The target was a PIN domain-containing protein from a bacterium, and it read: MRILFDTNVLLDALLARAPHQHNAVRLLDAVETGRLEGCLAATTLTTLAYFLERAYGPAQTRDDLAHLLRRFEVLPVTRQTIEAALGAGWKDFEDAVLHEAARLADADSLVTRNAPDFRAATLSVYTPAELLAALA
The binder was a nanobody of 116 residues, and its starting sequence read: QVQLVESGGGLVQPRGSLRLSCAASGFTGNPKFMSWYRQAPGKEREMVSTIKNEDQQANYSDSVKGRFTISRDNAKNTVYLHMNSLKPEDTAVYYCNALYGFSFPWGQGTQVTVSS

The predicted pose of the binder on its target:
Amino acid sequence: MRILFDTNVLLDALLARAPHQHNAVRLLDAVETGRLEGCLAATTLTTLAYFLERAYGPAQTRDDLAHLLRRFEVLPVTRQTIEAALGAGWKDFEDAVLHEAARLADADSLVTRNAPDFRAATLSVYTPAELLAALA
Amino acid sequence: QVQLVESGGGLVQPRGSLRLSCAASGFTGNPKFMSWYRQAPGKEREMVSTIKNEDQQANYSDSVKGRFTISRDNAKNTVYLHMNSLKPEDTAVYYCNALYGFSFPWGQGTQVTVSS
């Protein structure tokens, strides 16, 4: 089961963002141990780099990004992805891009702590708590 | 091999104080953050407090704000939880956790019991 991670789920885990970090950390551990096949959009990596560099510095960030590449499938964000996201007409363009990257790559689902923001999604959407329950 | 060992739990009177310690060993470098969690009987494990290694910025759950203080001694690679104004609802097993790379090691826990 291939799950696209919303950028905020990764940030919650890696930056200890309360109260969300507990479930986010458990999902990251599930990817680390092979219980879950994690995907992330290419644009998520650039966003992570920005926040991780500010928190931990560039050397640690390079190590973290390299580790993510070893554990997560990185989904392309191409011209086609952007055109599809624009055509979908969502209020939040970044969320539309994440959804279309997942859809075009045939991911099974998304995980986000803000499921209502993905109300127009055509893929299945889990909160972290729902996805953890489904893995049990 | 990364290990976390909690200590300092025990039986305490209401409005009393305790200091918990979590000693970390086997890390190469520092963890990104260290946290205290607790689990009361029949409840899910919940976050109590987190301290970031770099700037010692601390976060607290609403239930402990103003009563508990997390601190870190980098020289001893140890994190503390100073618990004041203890209440019976603070009774739980307290666990230490750290983010090291992408590993989330847990300690075995220390019991805190606040008599009613």
């Amino acid at each position: 089961m291939r799950i696209l991670f919303d950028t905020n789920v990764l940030l919650d885990a890696l930056l200890a963002r309360a109260p969300h970090q507990h479930n986010a950390v458990r999902l990251l551990d599930a990817v680390e141990t092979g219980r879950l096949e994690g995907c992330l959009a290419a644009t998520t990596l650039t966003t992570l780099a920005y926040f991780l560099e500010r928190a931990y510095g560039p050397a640690q960030t390079r190590d973290d990004l390299a580790h993510l590449l070893r554990r997560f499938e990185v989904l392309p964000v191409t011209r086609q992805t952007i055109e599809a996201a624009l055509g979908a007409g969502w209020k939040d363009f970044e969320d539309a891009v994440l959804h279309e990257a997942a859809r075009l790559a045939d991911a099974d689902s998304l995980v986000t702590r803000n499921a209502p923001d993905f109300r127009a999604a055509t893929l299945s959407v889990y909160t972290p708590a729902e996805l953890l329950a489904a893995l049990a | 091999q990364v290990q976390l060992v909690e200590s300092g739990g025990g039986l305490v009177q209401p409005r009393g104080s305790l200091r918990l310690s979590c000693a970390a060993s086997g890390f190469t470098g520092n963890p990104k953050f260290m946290s205290w969690y607790r689990q009361a009987p029949g409840k899910e494990r919940e976050m109590v407090s987190t301290i970031k290694n770099e700037d010692q910025q601390a976060n607290y759950s609403d239930s402990v704000k103003g009563r508990f203080t997390i601190s870190r001694d980098n020289a001893k690679n140890t994190v503390y939880l100073h618990m004041n104004s203890l209440k019976p609802e603070d009774t739980a097993v307290y666990y230490c956790n750290a983010l090291y790379g992408f590993s989330f090691p847990w300690g075995q826990g220390t019991q805190v019991t606040v008599s009613s």

PIN domains are best known as nucleases. Numbering ran sequentially along each chain. The site was made mostly of target helices: Leu14 and Ala16 near one end, His22, Val25, Arg26 and Leu28 along the middle, then Tyr56, Asp64, His67 and Leu68. The starting binder met it with Lys32 on Tyr56 and Asp64, Phe102 on a greasy patch around Leu28 and Leu68, and Phe104 on Val25 and Leu28. Every pose and every outcome I describe was computed from modelled structures; none was measured.

We began with G29S + M34V + E54A. This mutant was predicted to bind the target better, so it became the reference. Binder residues 29 and 34 had no steady target contact before or after. Glu54 had brushed Ala55 and Tyr56, and Ala54 only grazed Ala55. The contacts didn't explain the gain, and the three substitutions were never separated.

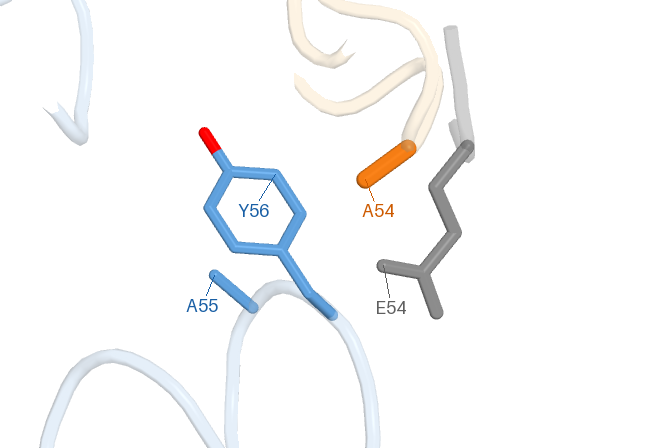
E54A near target residues Ala55 and Tyr56, with the old side chain in gray, the new one in orange and the target in blue. These views use one predicted model apiece and draw its polar contacts as dashes; a bond that most other predictions lack is treated as absent in the text.

Next came K52L + G101I + F104E. The interface was predicted to be far less stable, and the reference stayed. Lys52 had hydrogen-bonded to the backbone of Leu15, Gly101 had touched nothing steadily, and Phe104 had packed against Val25 and Leu28. The model gave no trustworthy pose for the mutant, so its new contacts couldn't be read. One likely cost was a charged Glu where, in this pose, an aromatic ring had met greasy residues.

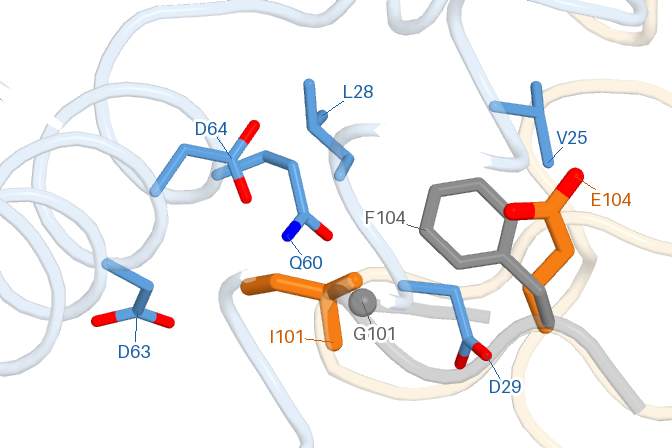
G101I and F104E laid onto the earlier design's pose, near target residues Val25, Leu28 and Asp64.

N53T + G101I + F104E kept Lys52 and changed its neighbor instead. It was predicted to be strongly detrimental to binding, and the reference stood. Asn53 had made no steady contact, and again the pose couldn't be trusted. Since Lys52 was intact here, its loss wasn't needed for a poor result; the shared pair at 101 and 104 was the likelier problem in this setting.

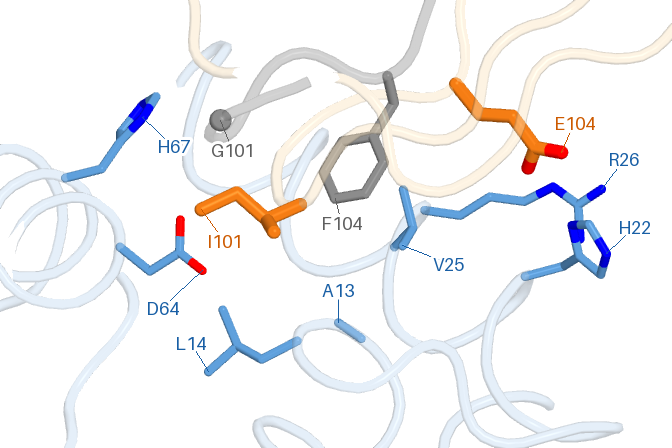
F104E and G101I near target residues Leu14, Val25, Arg26 and His67.

The same pair returned in F33S + Y100A + G101I + F104E. All told, this mutant was predicted to bind more strongly, and it became the reference. The binder settled into a shifted pose. Phe33 had packed on Ala16 and Gln21, while Ser33 only grazed Ala16; Ala100 lightly touched Val25. Ile101 now packed on Leu14, Asp64 and His67. Glu104 packed on His22 and Val25, hydrogen-bonded to His22 and formed a salt bridge with Arg26, a sensible match of opposite charges. Contacts from Ser35, Tyr37 and Thr50 were lost, while Lys32, Asn53 and Leu99 gained some. The new partners at 33 and 100 may have let the pair work, but no mutant isolated them.

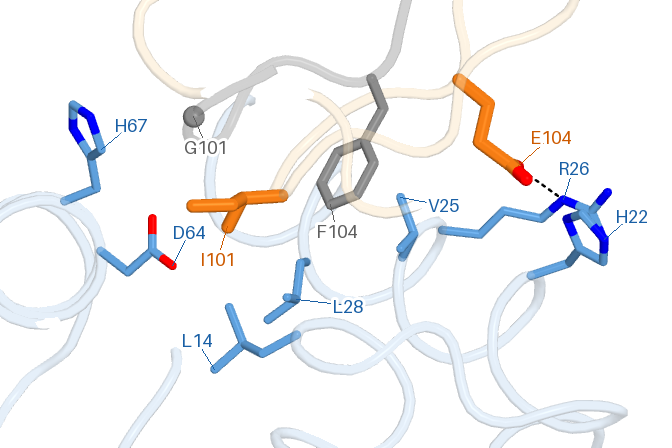
F104E and G101I near target residues Leu14, Val25, Arg26 and His67.

On that new reference we tried S29R + I101S + F102K. It was predicted to bind much worse, and wasn't kept. Ser29 had only brushed Gln60, Asp64 and His67. Ile101 had packed on Leu14, Asp64 and His67, and Phe102 on Leu28, Glu32, His67, Leu68 and Arg71. No reliable pose came back. Polar Ser and charged Lys were probably poor replacements for greasy side chains there.

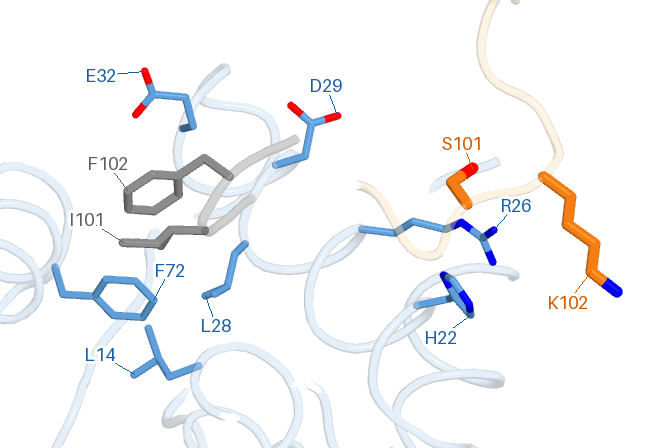
F102K and I101S laid onto the earlier design's pose, near target residues Leu14, Leu28 and Glu32.

Then S29Y + K52S + S103T. The interface was predicted to be much less stable, and the reference held. Lys52 had packed on Ala16, and Ser103 had lightly met Val25. With no dependable pose, we could only infer that Tyr29 was perhaps too large for a spot where Ser had sat lightly.

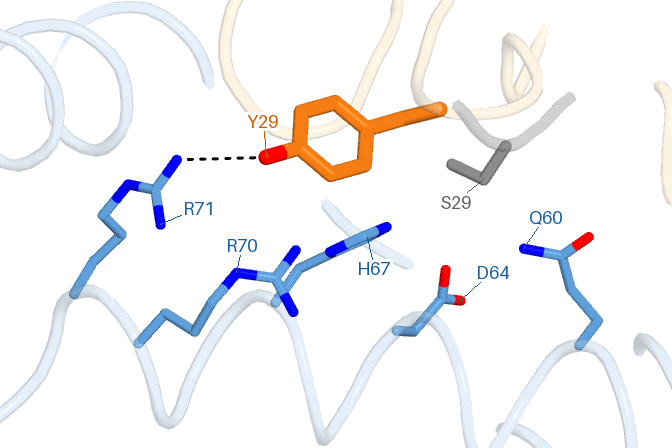
S29Y near target residues Gln60, Asp64 and His67.

T28Q + I101Y was predicted to be detrimental to binding, so the reference remained. Gln28 kept the hydrogen bond to His67 that Thr28 had made. Tyr101 still packed on Leu14 and His67, added Ala13 and Leu28 and a hydrogen bond to His67, but left Asp64. Leu99 lost His22. New contacts alone clearly didn't guarantee a better prediction; the larger Tyr may have fitted less comfortably.

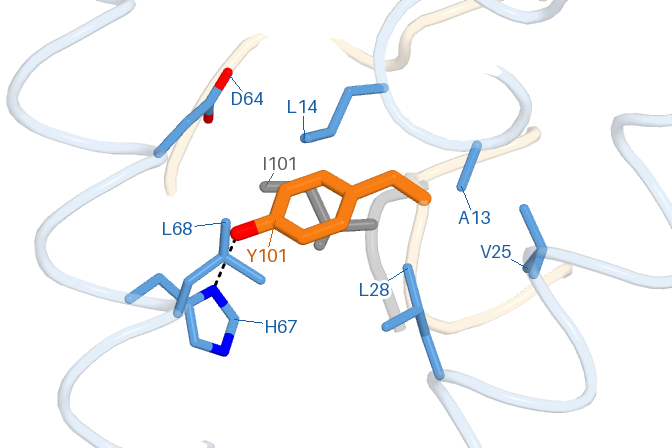
I101Y near target residues Ala13, Leu14, Leu28 and His67.

K32D + L99R, all told, was predicted to bind far more weakly, and we dropped it. Lys32 had packed on Leu14 and Tyr56 and paired with Asp64; Leu99 had packed on Ala16, Gln21, His22 and Val25. The mutant's pose was unreliable, but Asp32 would have put a negative charge where Lys had answered one, a likely source of repulsion.

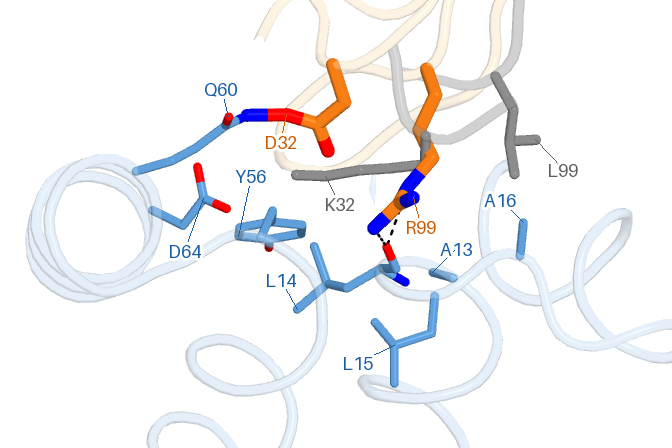
L99R and K32D near target residues Leu14, Ala16, Tyr56 and Asp64.

S29G + N53T + A54G + F102W was predicted to bind much worse, and the reference didn't change. Asn53 and Ala54 had both packed on Tyr56, and Phe102 had its broad patch around Leu28 and Leu68. The pose was again uncertain. Trp is bigger than Phe, and may have overfilled that patch, though three other substitutions shared the blame.

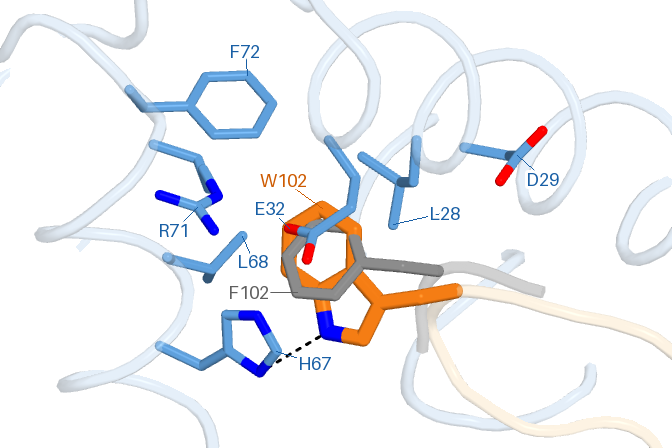
F102W near target residues Leu28, Glu32, His67 and Leu68.

With T28I + K52L + A54P + Q56N, the interface was predicted to be far less stable, and the reference stayed. Here contacts could be read. Ile28 packed on His67 in place of the hydrogen bond, Leu52 lost Ala16, and Pro54 still met Tyr56, but the neighboring Asn53 didn't. Residue 56 touched nothing steadily either way. The lost packing fitted the result without naming a culprit.

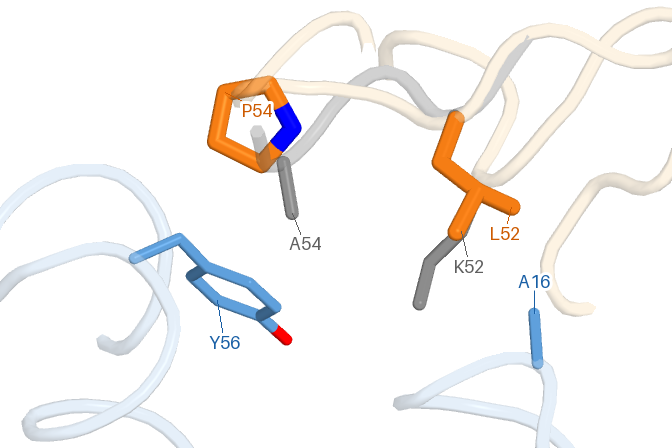
A54P and K52L near target residues Ala16 and Tyr56, with the old binder laid onto the new pose.

T28V + N30S + V34M + K52L made a useful comparison. It was predicted to be neutral for binding, and the reference was retained. Val28 packed on His67, Ser30 brushed Gln60 as Asn had, Met34 made no steady contact, and Leu52 just grazed Ala16. So neither the Thr28 hydrogen bond nor the full Lys52 packing looked essential. That shifted suspicion in the previous mutant toward Ile28, Pro54 or Asn56, still unseparated.

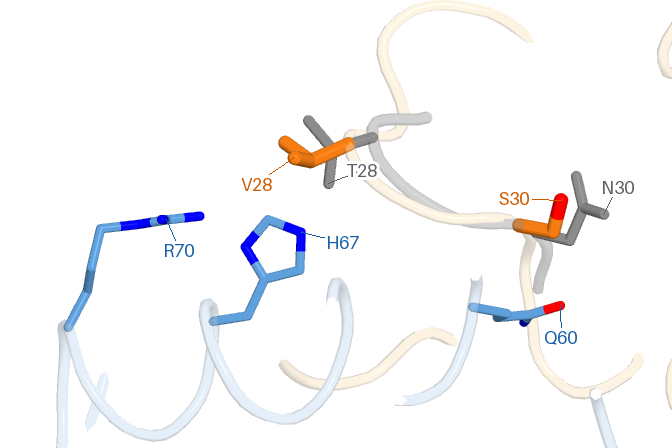
T28V and N30S near target residues Gln60, His67 and Arg70.

T28H + N53T, all told, was predicted to bind more strongly, and it became the reference. His28 packed on His67, where one aromatic ring plausibly suited another. Thr53 kept the packing on Tyr56. Ser29 now packed on Gln60, and the backbone of Asn30 hydrogen-bonded to Gln60, while Leu99 lost His22 and Ile101 lost His67. The two substitutions weren't separated.

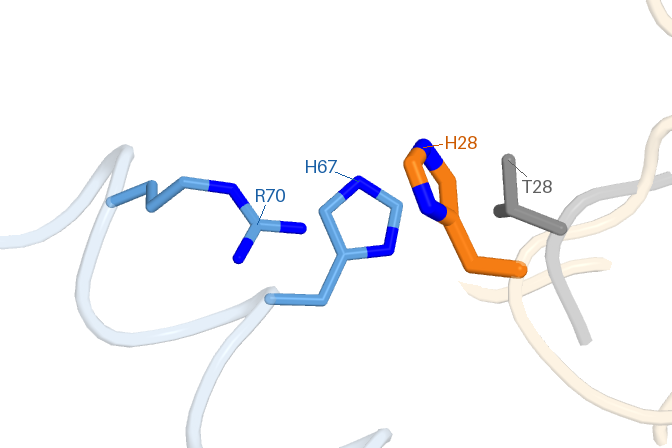
T28H near target residues His67 and Arg70.

S29T + N30E + K52L + I101L was predicted to bind worse, and wasn't carried forward. Ser29 had packed on Gln60 and hydrogen-bonded to Asp64; Thr29 packed on His67 instead. Glu30 lost the backbone hydrogen bond, Leu52 only grazed Ala16, and Leu101 kept Leu14 but not Asp64. Lys32 also lost Tyr56. The scattered losses fitted the outcome, but no single one could be blamed.

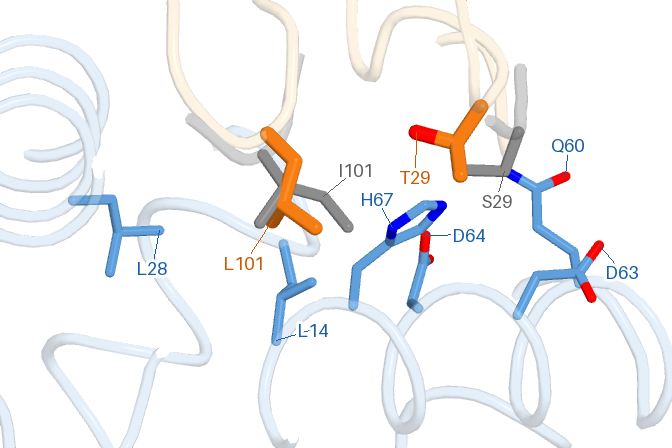
I101L and S29T near target residues Leu14, Gln60, Asp64 and His67.

With H28T + S29N + N30S + K52L, the interface was predicted to be less stable, and the reference stayed. Asn29 kept both Ser29 contacts, so that position was an unlikely culprit. Thr28 merely brushed His67, Ser30 lost the backbone hydrogen bond, and Leu52 had a lighter touch on Ala16. Losing the aromatic ring at 28 was a plausible part of the cost.

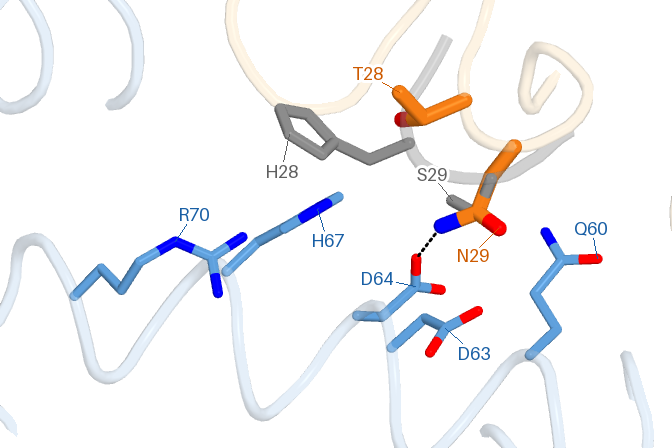
S29N and H28T near target residues Gln60, Asp64 and His67.

K32T + L99V + A100K + I101L was predicted to be severely detrimental to binding, and the reference stood. Lys32 had held Asp64, Leu99 had packed on Ala16, Gln21 and Val25, and Ile101 on Leu14 and Asp64; Ala100 had only grazed Val25. No believable pose emerged. Uncharged Thr couldn't replace the salt bridge, a probable cost among several.

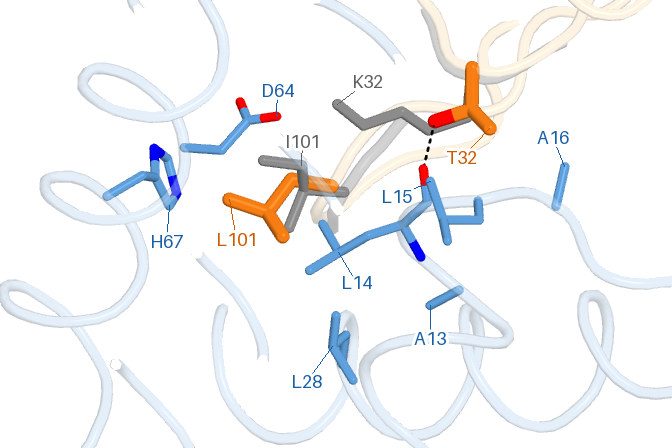
K32T and I101L near target residues Leu14, Ala16, Asp64 and His67.

So the T28H + N53T mutant finished as the overall best, predicted to bind far better than the starting design. Its sequence read: QVQLVESGGGLVQPRGSLRLSCAASGFHSNPKSVSWYRQAPGKEREMVSTIKTADQQANYSDSVKGRFTISRDNAKNTVYLHMNSLKPEDTAVYYCNALAIFSEPWGQGTQVTVSS

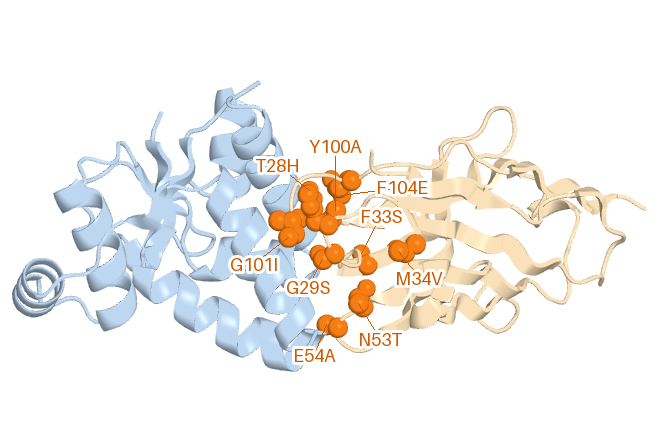
The whole final complex, with the target in pale blue, the binder in pale orange, and the side chains that differ from the start as orange spheres.

What did this target want from a binder? The predictions favored a positive Lys at 32 to answer Asp64, greasy Leu99 and Ile101 beside Leu14, Ala16 and Val25, and aromatic Phe102 over Leu28 and Leu68. Every replacement tried at those four positions, once each was in the shifted pose, came in a mutant predicted to be weaker, though always with partners. Glu104 suited Arg26 and His22, but only in that shifted pose. At 28, an aromatic His facing His67 looked best, with Val tolerated. At 29, small Ser served well and Asn kept its contacts, while Arg and Tyr appeared only in mutants that scored poorly. Thr53 and Ala54 sat well against Tyr56; Gly54 and Pro54 came only in weaker company. Lys52 looked adjustable. The things to avoid, as far as these predictions went, were negative charge near Asp64, polar or charged side chains in the greasy patches, and the assumption that more contacts meant better binding.